Changing a nanobody against a phosphate/phosphonate transporter's periplasmic component

The target was the periplasmic component of an ABC-type phosphate/phosphonate transport system from Betaproteobacteria, possibly just one domain of it: MAARFRLSVCPHDTAKNLFGWFALNTYLQRMMACGIHFEPADSFLVERQQVLDNDVQVVYANPYSALIFAAKKGHIPVARVVGLRDETLMVVPKDRPIPADGEVVIASATDKLIVHPLGQTLLPGIGLDPSRVRYQFVGTHPKAAQAVLKGEAHAGFVFNETWRGLSATTKADLDVVGETRDGTAFHCFCVSPEWADQAEQVRQILVGMNTDPKGKNVLTDLGFSALEAIDVADLEPARHLMQQAGVI

The starting binder was this 124-residue nanobody: EVQLVESGGGLVQPGGSLRLSCAASGRTSNTVFMGWYRQAPGKGRELVAGIEASSGRIGYADSVKGRFTISRDNAKNTLYLQMNSLRPEDTAVYYCAFRIRNEDEADGDVTRYWGQGTLVTVSS

Predicted structure:
Amino acid sequence: MAARFRLSVCPHDTAKNLFGWFALNTYLQRMMACGIHFEPADSFLVERQQVLDNDVQVVYANPYSALIFAAKKGHIPVARVVGLRDETLMVVPKDRPIPADGEVVIASATDKLIVHPLGQTLLPGIGLDPSRVRYQFVGTHPKAAQAVLKGEAHAGFVFNETWRGLSATTKADLDVVGETRDGTAFHCFCVSPEWADQAEQVRQILVGMNTDPKGKNVLTDLGFSALEAIDVADLEPARHLMQQAGVI
Amino acid sequence: EVQLVESGGGLVQPGGSLRLSCAASGRTSNTVFMGWYRQAPGKGRELVAGIEASSGRIGYADSVKGRFTISRDNAKNTLYLQMNSLRPEDTAVYYCAFRIRNEDEADGDVTRYWGQGTLVTVSS
């Protein structure tokens, strides 16, 4: 009797490209020679809780969730996308610098994703004392940019992928005053402890996709150039960040 | 609020055809995905076909490729599934689903809305 295994994918990624992830699931089922069920979660908080409450063998996780799964469930990171990192831009209205004194309102989507603590690391480089900052949580990365444009906030933390998708007109009305670029955070594939004996097999399958014609087609559908191997040590810089932010 | 109403299910012989419709009403402007799922007796719900709203990309489950065609009429806000060369194993309740981004939620969060389902029975 074959056990039913599960794949979970960060909802940000399935919202953008559900078919690529469906193709990846089919690929993994063939390469692992087992049944894997994939159903996209409605929100990252719902997905996070489902992975914490259940046995989910393969997860493509945002960096915040990946660290939580590693710490609380023992998930094993195995691969990440070559050249893809989670970074934060700090934006202000065009030609309007942050006030020299007084309260500074910074719009941010949420403190439950890595974009926020990454953005906080930008404050020293622009001479902004954290004690002057009041965060306005607006729910989404595009809304963080909108709050700045509307004058509701002095600055905003914006996810680098969101920034790339903004119109040229919108970008022209904003200045970028800081950007994280150290590659501290990234989405990654993680394997549950139930599949500890399969973790290396999954790693090799994922890394080998670029050299397998069917695997390469799936990477193209996902918009990925290749996958590269990682292990728990590669998560350490992001873990340190979250620990310093008081999250872990 | 979003409401989805499926129609077009019924009893058909093997080799026959059916066309399912899903009429959507309410706030659908932030739709990121529209699709058809099915649930066969004793099985979980599975994705049959879908359209990514921004790219227009269409995908099919392997079991239905070449037999089913998904399409959308944007003016009527209606999603269709043309089902040809039907087989007994296509017997299921078919559900329409829209995934709509909640602008008040964190990055990547969407709400999935379901229709009531429409029964397709393929039997001689």
């Amino acid at each position: 009797m074959a056990a039913r295994f599960r794949l979970s994918v960060c909802p940000h990624d399935t919202a953008k490209n559900l078919f690529g992830w469906f193709a990846l699931n089919t690929y993994l089922q063939r390469m692992m020679a087992c049944g894997i069920h994939f159903e996209p979660a409605d929100s990252f908080l719902v997905e996070r809780q489902q992975v914490l409450d259940n046995d989910v063998q393969v997860v493509y996780a945002n960096p915040y969730s990946a660290l939580i799964f590693a710490a609380k469930k023992g998930h094993i990171p195995v691969a990440r996308v070559v050249g893809l990192r989670d970074e934060t831009l700090m934006v202000v209205p065009k030609d309007r610098p942050i006030p020299a004194d007084g309260e500074v309102v910074i719009a941010s989507a949420t403190d439950k994703l890595i974009v926020h603590p990454l953005g906080q690391t930008l404050l020293p480089g622009i001479g902004l004392d954290p004690s002057r900052v009041r965060y306005q949580f607006v729910g989404t990365h595009p809304k963080a940019a909108q709050a700045v444009l509307k004058g509701e906030a002095h600055a905003g933390f914006v996810f680098n992928e969101t920034w790339r998708g903004l119109s040229a007109t919108t970008k022209a009305d904003l200045d970028v005053v800081g950007e994280t670029r150290d590659g501290t955070a990234f989405h990654c594939f993680c394997v549950s402890p139930e599949w500890a004996d399969q973790a290396e097999q999954v790693r090799q399958i994922l890394v080998g996709m670029n050299t397998d014609p069917k695997g390469k087609n799936v990477l193209t559908d996902l918009g990925f150039s290749a996958l590269e191997a990682i292990d728990v040590a590669d998560l350490e810089p992001a873990r340190h960040l979250m620990q310093q932010a008081g999250v872990i | 609020e979003v409401q989805l109403v499926e129609s077009g299910g019924g009893l058909v012989q093997p080799g026959g055809s059916l066309r399912l419709s899903c009429a959507a009403s309410g706030r659908t402007s932030n739709t990121v995905f529209m699709g058809w799922y099915r649930q066969a007796p004793g099985k979980g719900r599975e994705l049959v076909a879908g359209i990514e709203a921004s790219s227009g990309r269409i995908g099919y489950a392997d079991s239905v490729k070449g037999r089913f065609t998904i399409s959308r009429d944007n003016a009527k806000n209606t999603l269709y599934l043309q089902m040809n060369s039907l087989r007994p194993e296509d017997t299921a309740v078919y559900y329409c689903a829209f995934r709509i981004r909640n602008e008040d939620e964190a990055d990547g969060d969407v709400t999935r809305y379901w229709g009531q389902g429409t029964l397709v029975t393929v039997s001689s």

The site combined a largely hydrophobic stretch of the target (Ala15, Leu18, Phe19, Phe22), an acidic loop (Glu39 to Ser43) followed by Phe44 and Leu45, and a patch running from Gly139 to Lys143. Numbering is sequential along each chain and follows no antibody scheme. All structures and binding effects here were computed, and none was measured in an experiment.

The starting nanobody, which had no reliably modelled position on the target, served as the current lead at the outset. The first variant changed the binder's Glu52 to Tyr in CDR2 and was predicted to bind worse. It traded a carboxylate for a bulky aromatic ring, but neither version docked convincingly, so no particular contact could be blamed.

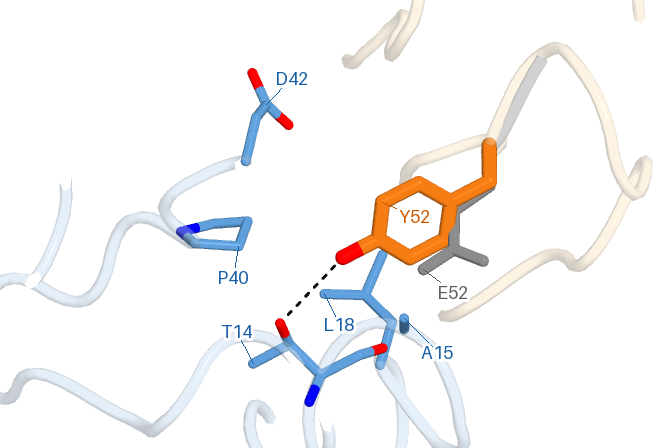
Glu52 to Tyr near target Leu18, Pro40 and Asp42, with the old binder laid onto the new pose, the old side chain gray, the new one orange and target residues blue. Dashes in these pictures mark polar contacts in a single prediction; the description keeps to bonds found in a majority of the models.

Gly108 to Ala, in CDR3, made the modelled interaction weaker. Adding a methyl group restricts the backbone, though the placement was too uncertain to show whether that mattered.

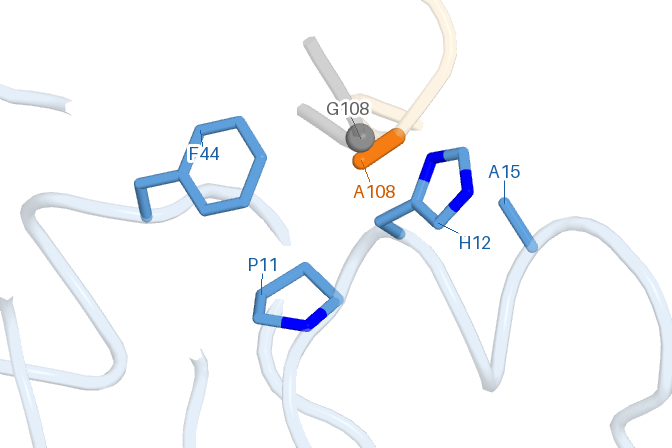
Gly108 to Ala with target Pro11, His12, Ala15 and Phe44.

Glu52 to Leu together with Glu103 to His was inferior by the score. This removed an acid from both CDR2 and CDR3. The pose stayed unresolved, and the two effects could not be separated.

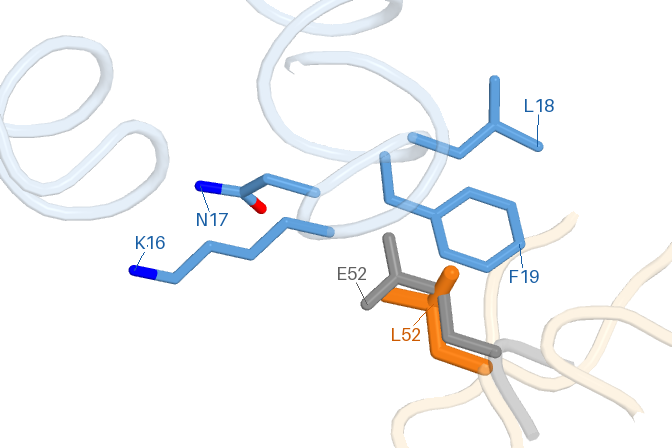
Glu52 to Leu with target Lys16, Asn17, Leu18 and Phe19.

With Gly50 to Ser in CDR2 and Glu103 to Thr in CDR3, predicted binding was reduced. Both positions received small hydroxyl-bearing side chains, and there were no trustworthy contacts to explain the drop.

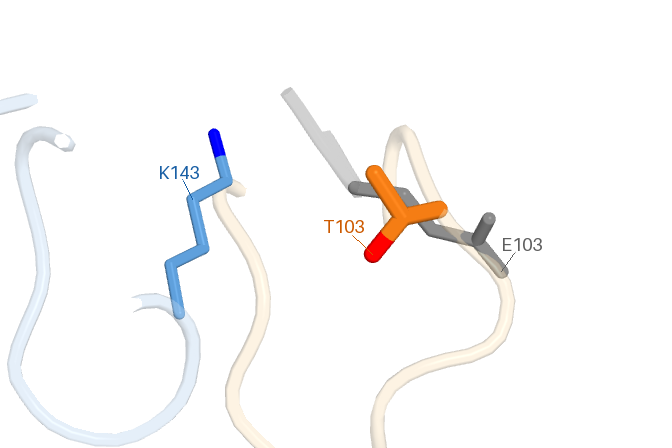
Glu103 to Thr with target Lys143, the old binder laid onto the new pose.

The CDR2 pair Ile51 to Leu and Arg57 to Gln was predicted to bind worse. One mutation shifted a hydrophobic branch point and the other removed a positive charge, while the binding mode remained undefined.

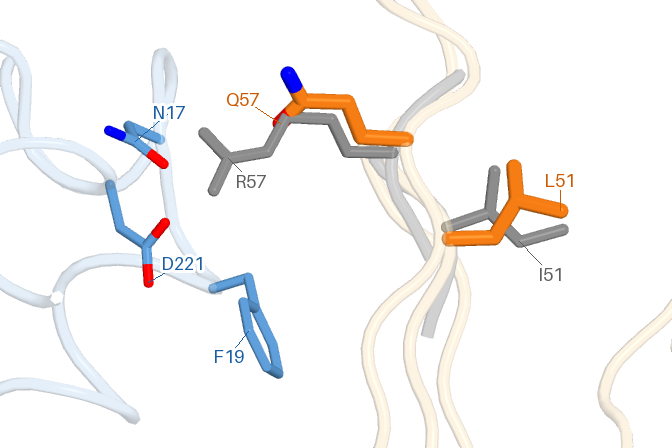
Arg57 to Gln and Ile51 to Leu with target Asn17, Phe19 and Asp221.

Gly50 to His also weakened the modelled interaction. An imidazole needs far more room than glycine, so crowding was conceivable, but no dependable pose supported that idea.

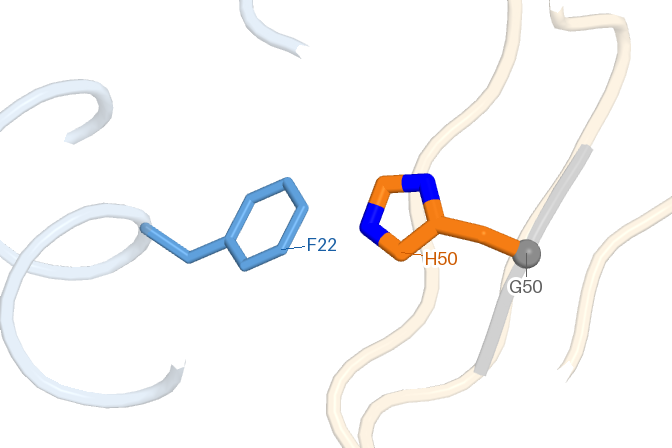
Gly50 to His with target Phe22, the old binder laid onto the new pose.

Gly59 to Asn added a polar amide to CDR2 and came out inferior by the score. The nanobody still failed to settle on the target, leaving the cause open.

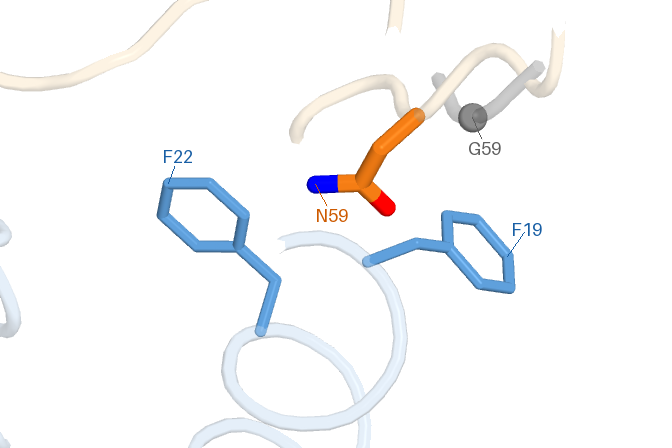
Gly59 to Asn with target Phe19 and Phe22.

For Arg99 to Phe, in CDR3, predicted binding was reduced. Losing a positive charge could plausibly hurt at a site with an acidic loop, although these uncertain models could not confirm it.

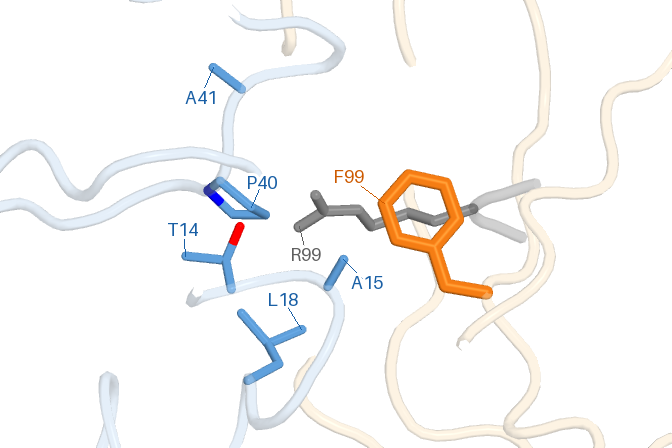
Arg99 to Phe with target Ala15, Leu18, Pro40 and Ala41.

Phe33 to Tyr, in CDR1, was predicted to bind worse. The only addition was a hydroxyl, which is costly to bury without a partner, but its surroundings could not be established.

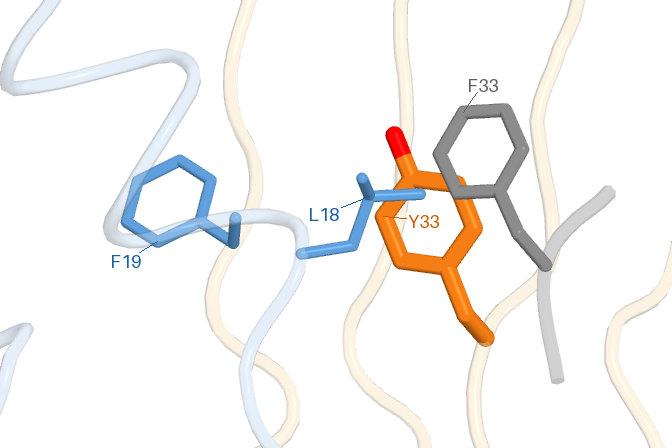
Phe33 to Tyr with target Leu18 and Phe19.

When Arg112 to Lys was tried in CDR3, the modelled interaction got weaker. Lysine kept the charge but lacked arginine's broad hydrogen-bonding head. Without a credible pose, that was only a possible reason.

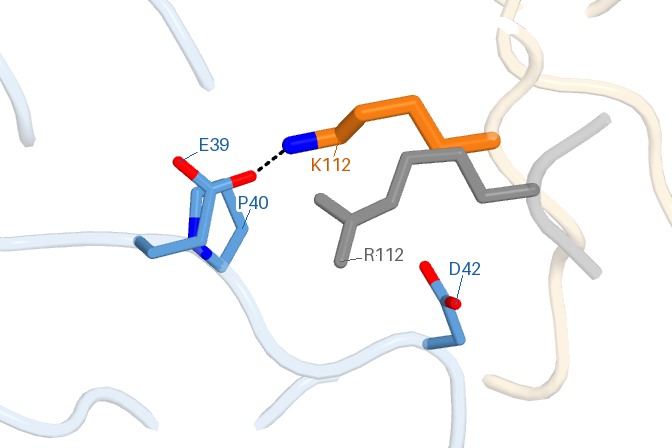
Arg112 to Lys with target Glu39, Pro40 and Asp42.

Gly108 to Tyr left predicted binding essentially unchanged, and the docking was no clearer. Since the much smaller alanine had done worse here, size alone could not account for this position. The starting sequence remained the current lead.

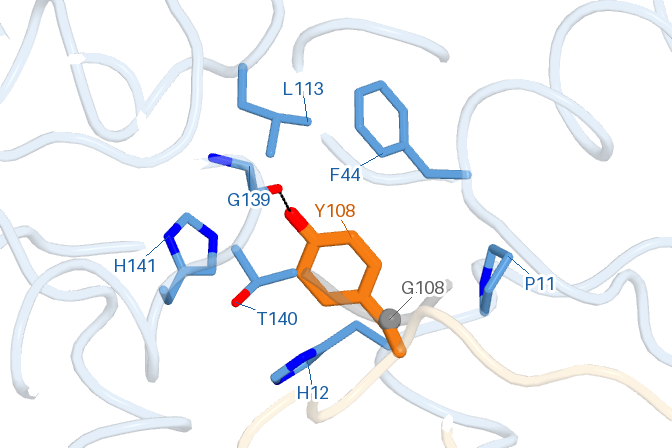
Gly108 to Tyr with target His12, Phe44, Thr140 and His141.

Asn102 to Asp combined with Glu105 to Lys, both in CDR3, was predicted to bind better, and the nanobody now took up a defined position. Asp102 had no consistent contact with the target, and Lys105 only grazed target Gly139 and Thr140. Such sparse contacts did not explain the gain. The rearranged charges may have favored a suitable loop shape, but neither mutation was tested alone. Both were carried forward in the current lead.

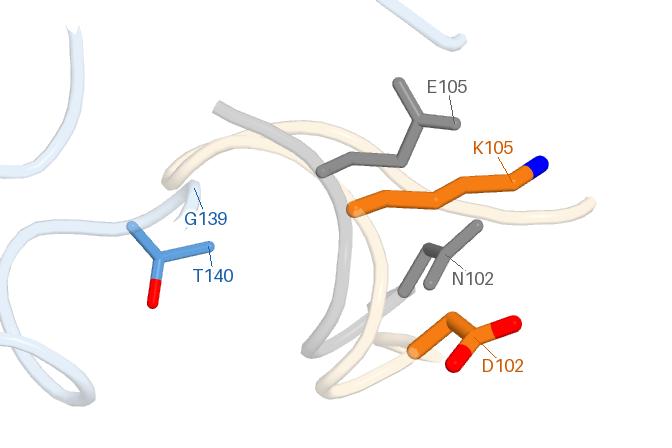
Glu105 to Lys and Asn102 to Asp with target Gly139 and Thr140.

On that background, Ala106 to His in CDR3 made the modelled interaction stronger. Alanine had rested against target Phe44, and histidine kept that contact while reaching target Thr110 and Gly139. The binder's neighboring Asp107 also gained a hydrogen bond to the backbone of target His141. A flat, polar ring probably suited this partly aromatic, partly polar space and helped seat the loop. His106 joined the current lead.

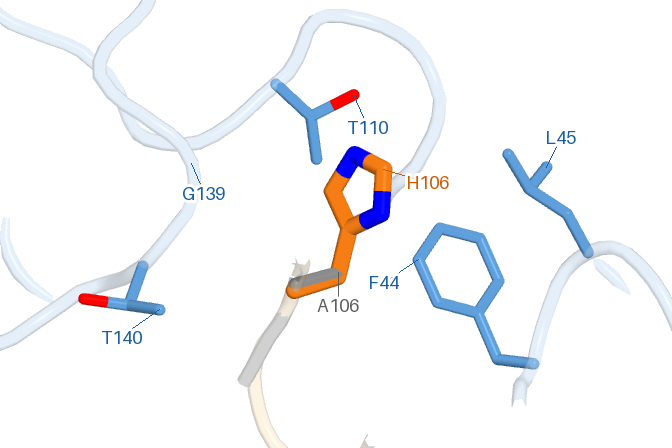
Ala106 to His with target Phe44, Leu45, Thr110, Gly139 and Thr140.

Next came Arg101 to Leu in CDR3, and predicted binding was greatly improved. Arginine had made no persistent target contact, whereas leucine lightly brushed target Ala15 and Lys16, and the binder's Val32 in CDR1 now lay against Lys16. The direct contact was small for so large an effect. Removing a positive charge near the target's lysine may have eased repulsion and let the surfaces approach. This variant became the current lead.

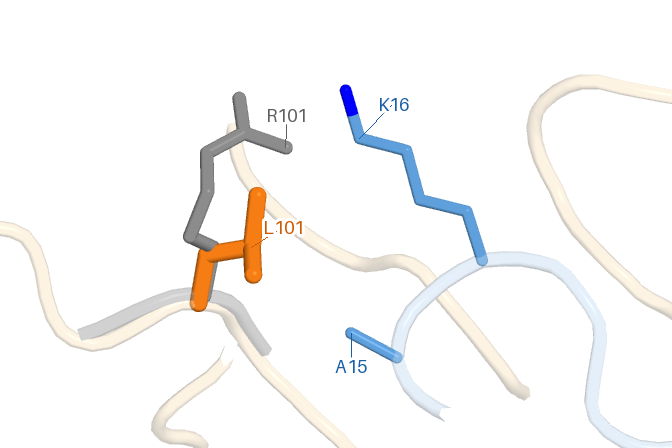
Arg101 to Leu with target Ala15 and Lys16.

Phe33 to Leu together with Arg112 to Thr was predicted to bind far worse. Leu33 still met target Leu18 and Phe19, as phenylalanine had. Arg112, however, had lain against target Asp42, formed salt bridges with Glu39 and Asp42, and hydrogen-bonded to the Pro40 backbone. Threonine offered only a hydrogen bond to Asp42, and the binder's Glu52 also lost touch with target Asn17. The lost charge pairing was a likely contributor, consistent with lysine's earlier poor showing if arginine's shape mattered too, but the smaller residue at 33 could have shared the blame. Neither mutation was kept.

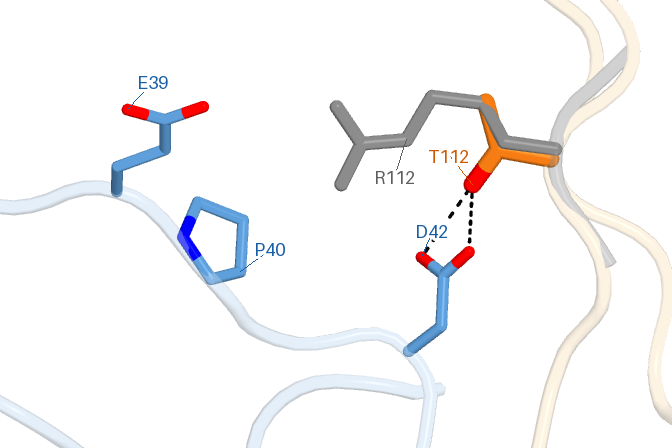
Arg112 to Thr with target Glu39, Pro40 and Asp42.

Phe33 to Leu paired with Asp107 to Leu was far inferior by the score, and the binder could no longer be placed with confidence. In the current lead, Phe33 had covered target Leu18 and Phe19, while Asp107 had nestled against Thr140 and His141 and hydrogen-bonded to the His141 backbone. A leucine side chain cannot make that bond. The pose had survived Leu33 in the previous variant, which suggested a role for Asp107 without isolating it. This pair was also dropped.

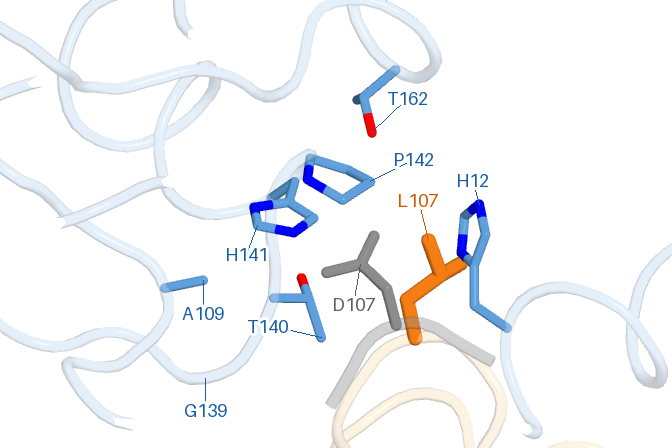
Asp107 to Leu with target Gly139, Thr140, His141 and Pro142.

The best design overall carried Arg101 to Leu, Asn102 to Asp, Glu105 to Lys and Ala106 to His. It was predicted to bind far better than the start, with a moderately confident interface: EVQLVESGGGLVQPGGSLRLSCAASGRTSNTVFMGWYRQAPGKGRELVAGIEASSGRIGYADSVKGRFTISRDNAKNTLYLQMNSLRPEDTAVYYCAFRILDEDKHDGDVTRYWGQGTLVTVSS

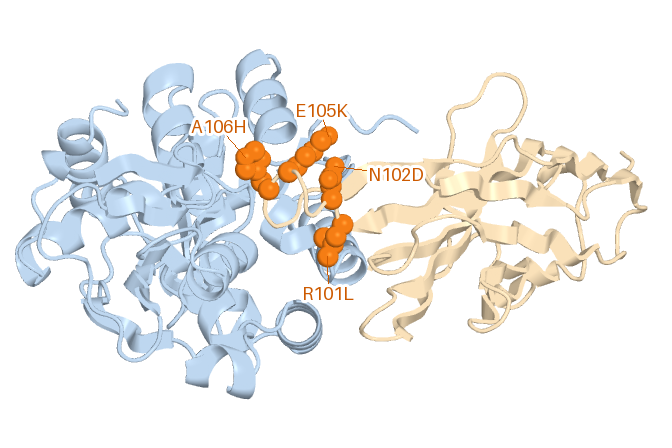
The whole final complex, with the target pale blue, the binder pale orange and side chains that differ from the start as orange spheres.

At the target's acidic loop, the predictions favored arginine at binder positions 99 and 112. Both paired with target Asp42, and Arg112 also engaged Glu39. Alongside them, binder Val110 made a backbone-to-backbone hydrogen bond with Asp42, and binder Asp109 bonded to the Phe44 backbone.

On the opposite flank of CDR3, the models favored histidine at 106, against target Phe44, Leu45, Thr110 and Gly139, and a hydrogen-bond acceptor such as Asp107 for the His141 backbone. Target Lys143 formed a salt bridge with binder Asp104 and a hydrogen bond with the backbone of binder Glu103. Asp102 and Lys105 were favored as a pair, for unclear reasons.

The hydrophobic stretch was best served by nonpolar side chains: binder Phe33 at target Leu18 and Phe19, framework Leu47 at Phe22, and Val32 at Ala15 and Lys16, with leucine preferred over arginine at 101. Binder Arg57 also leaned on Phe19, and Glu52 hydrogen-bonded to the Leu18 and Phe19 backbone, a job that needs a polar group even on a greasy surface.

The predictions argued against a positive charge at 101, replacing Arg99 or Arg112, changing Phe33, enlarging Gly50 or Gly59, and putting hydrophobic residues in place of Glu52 or Asp107. Most of those warnings came from paired mutations or uncertain poses, so they were less firm than the single-mutation support for Leu101 and His106.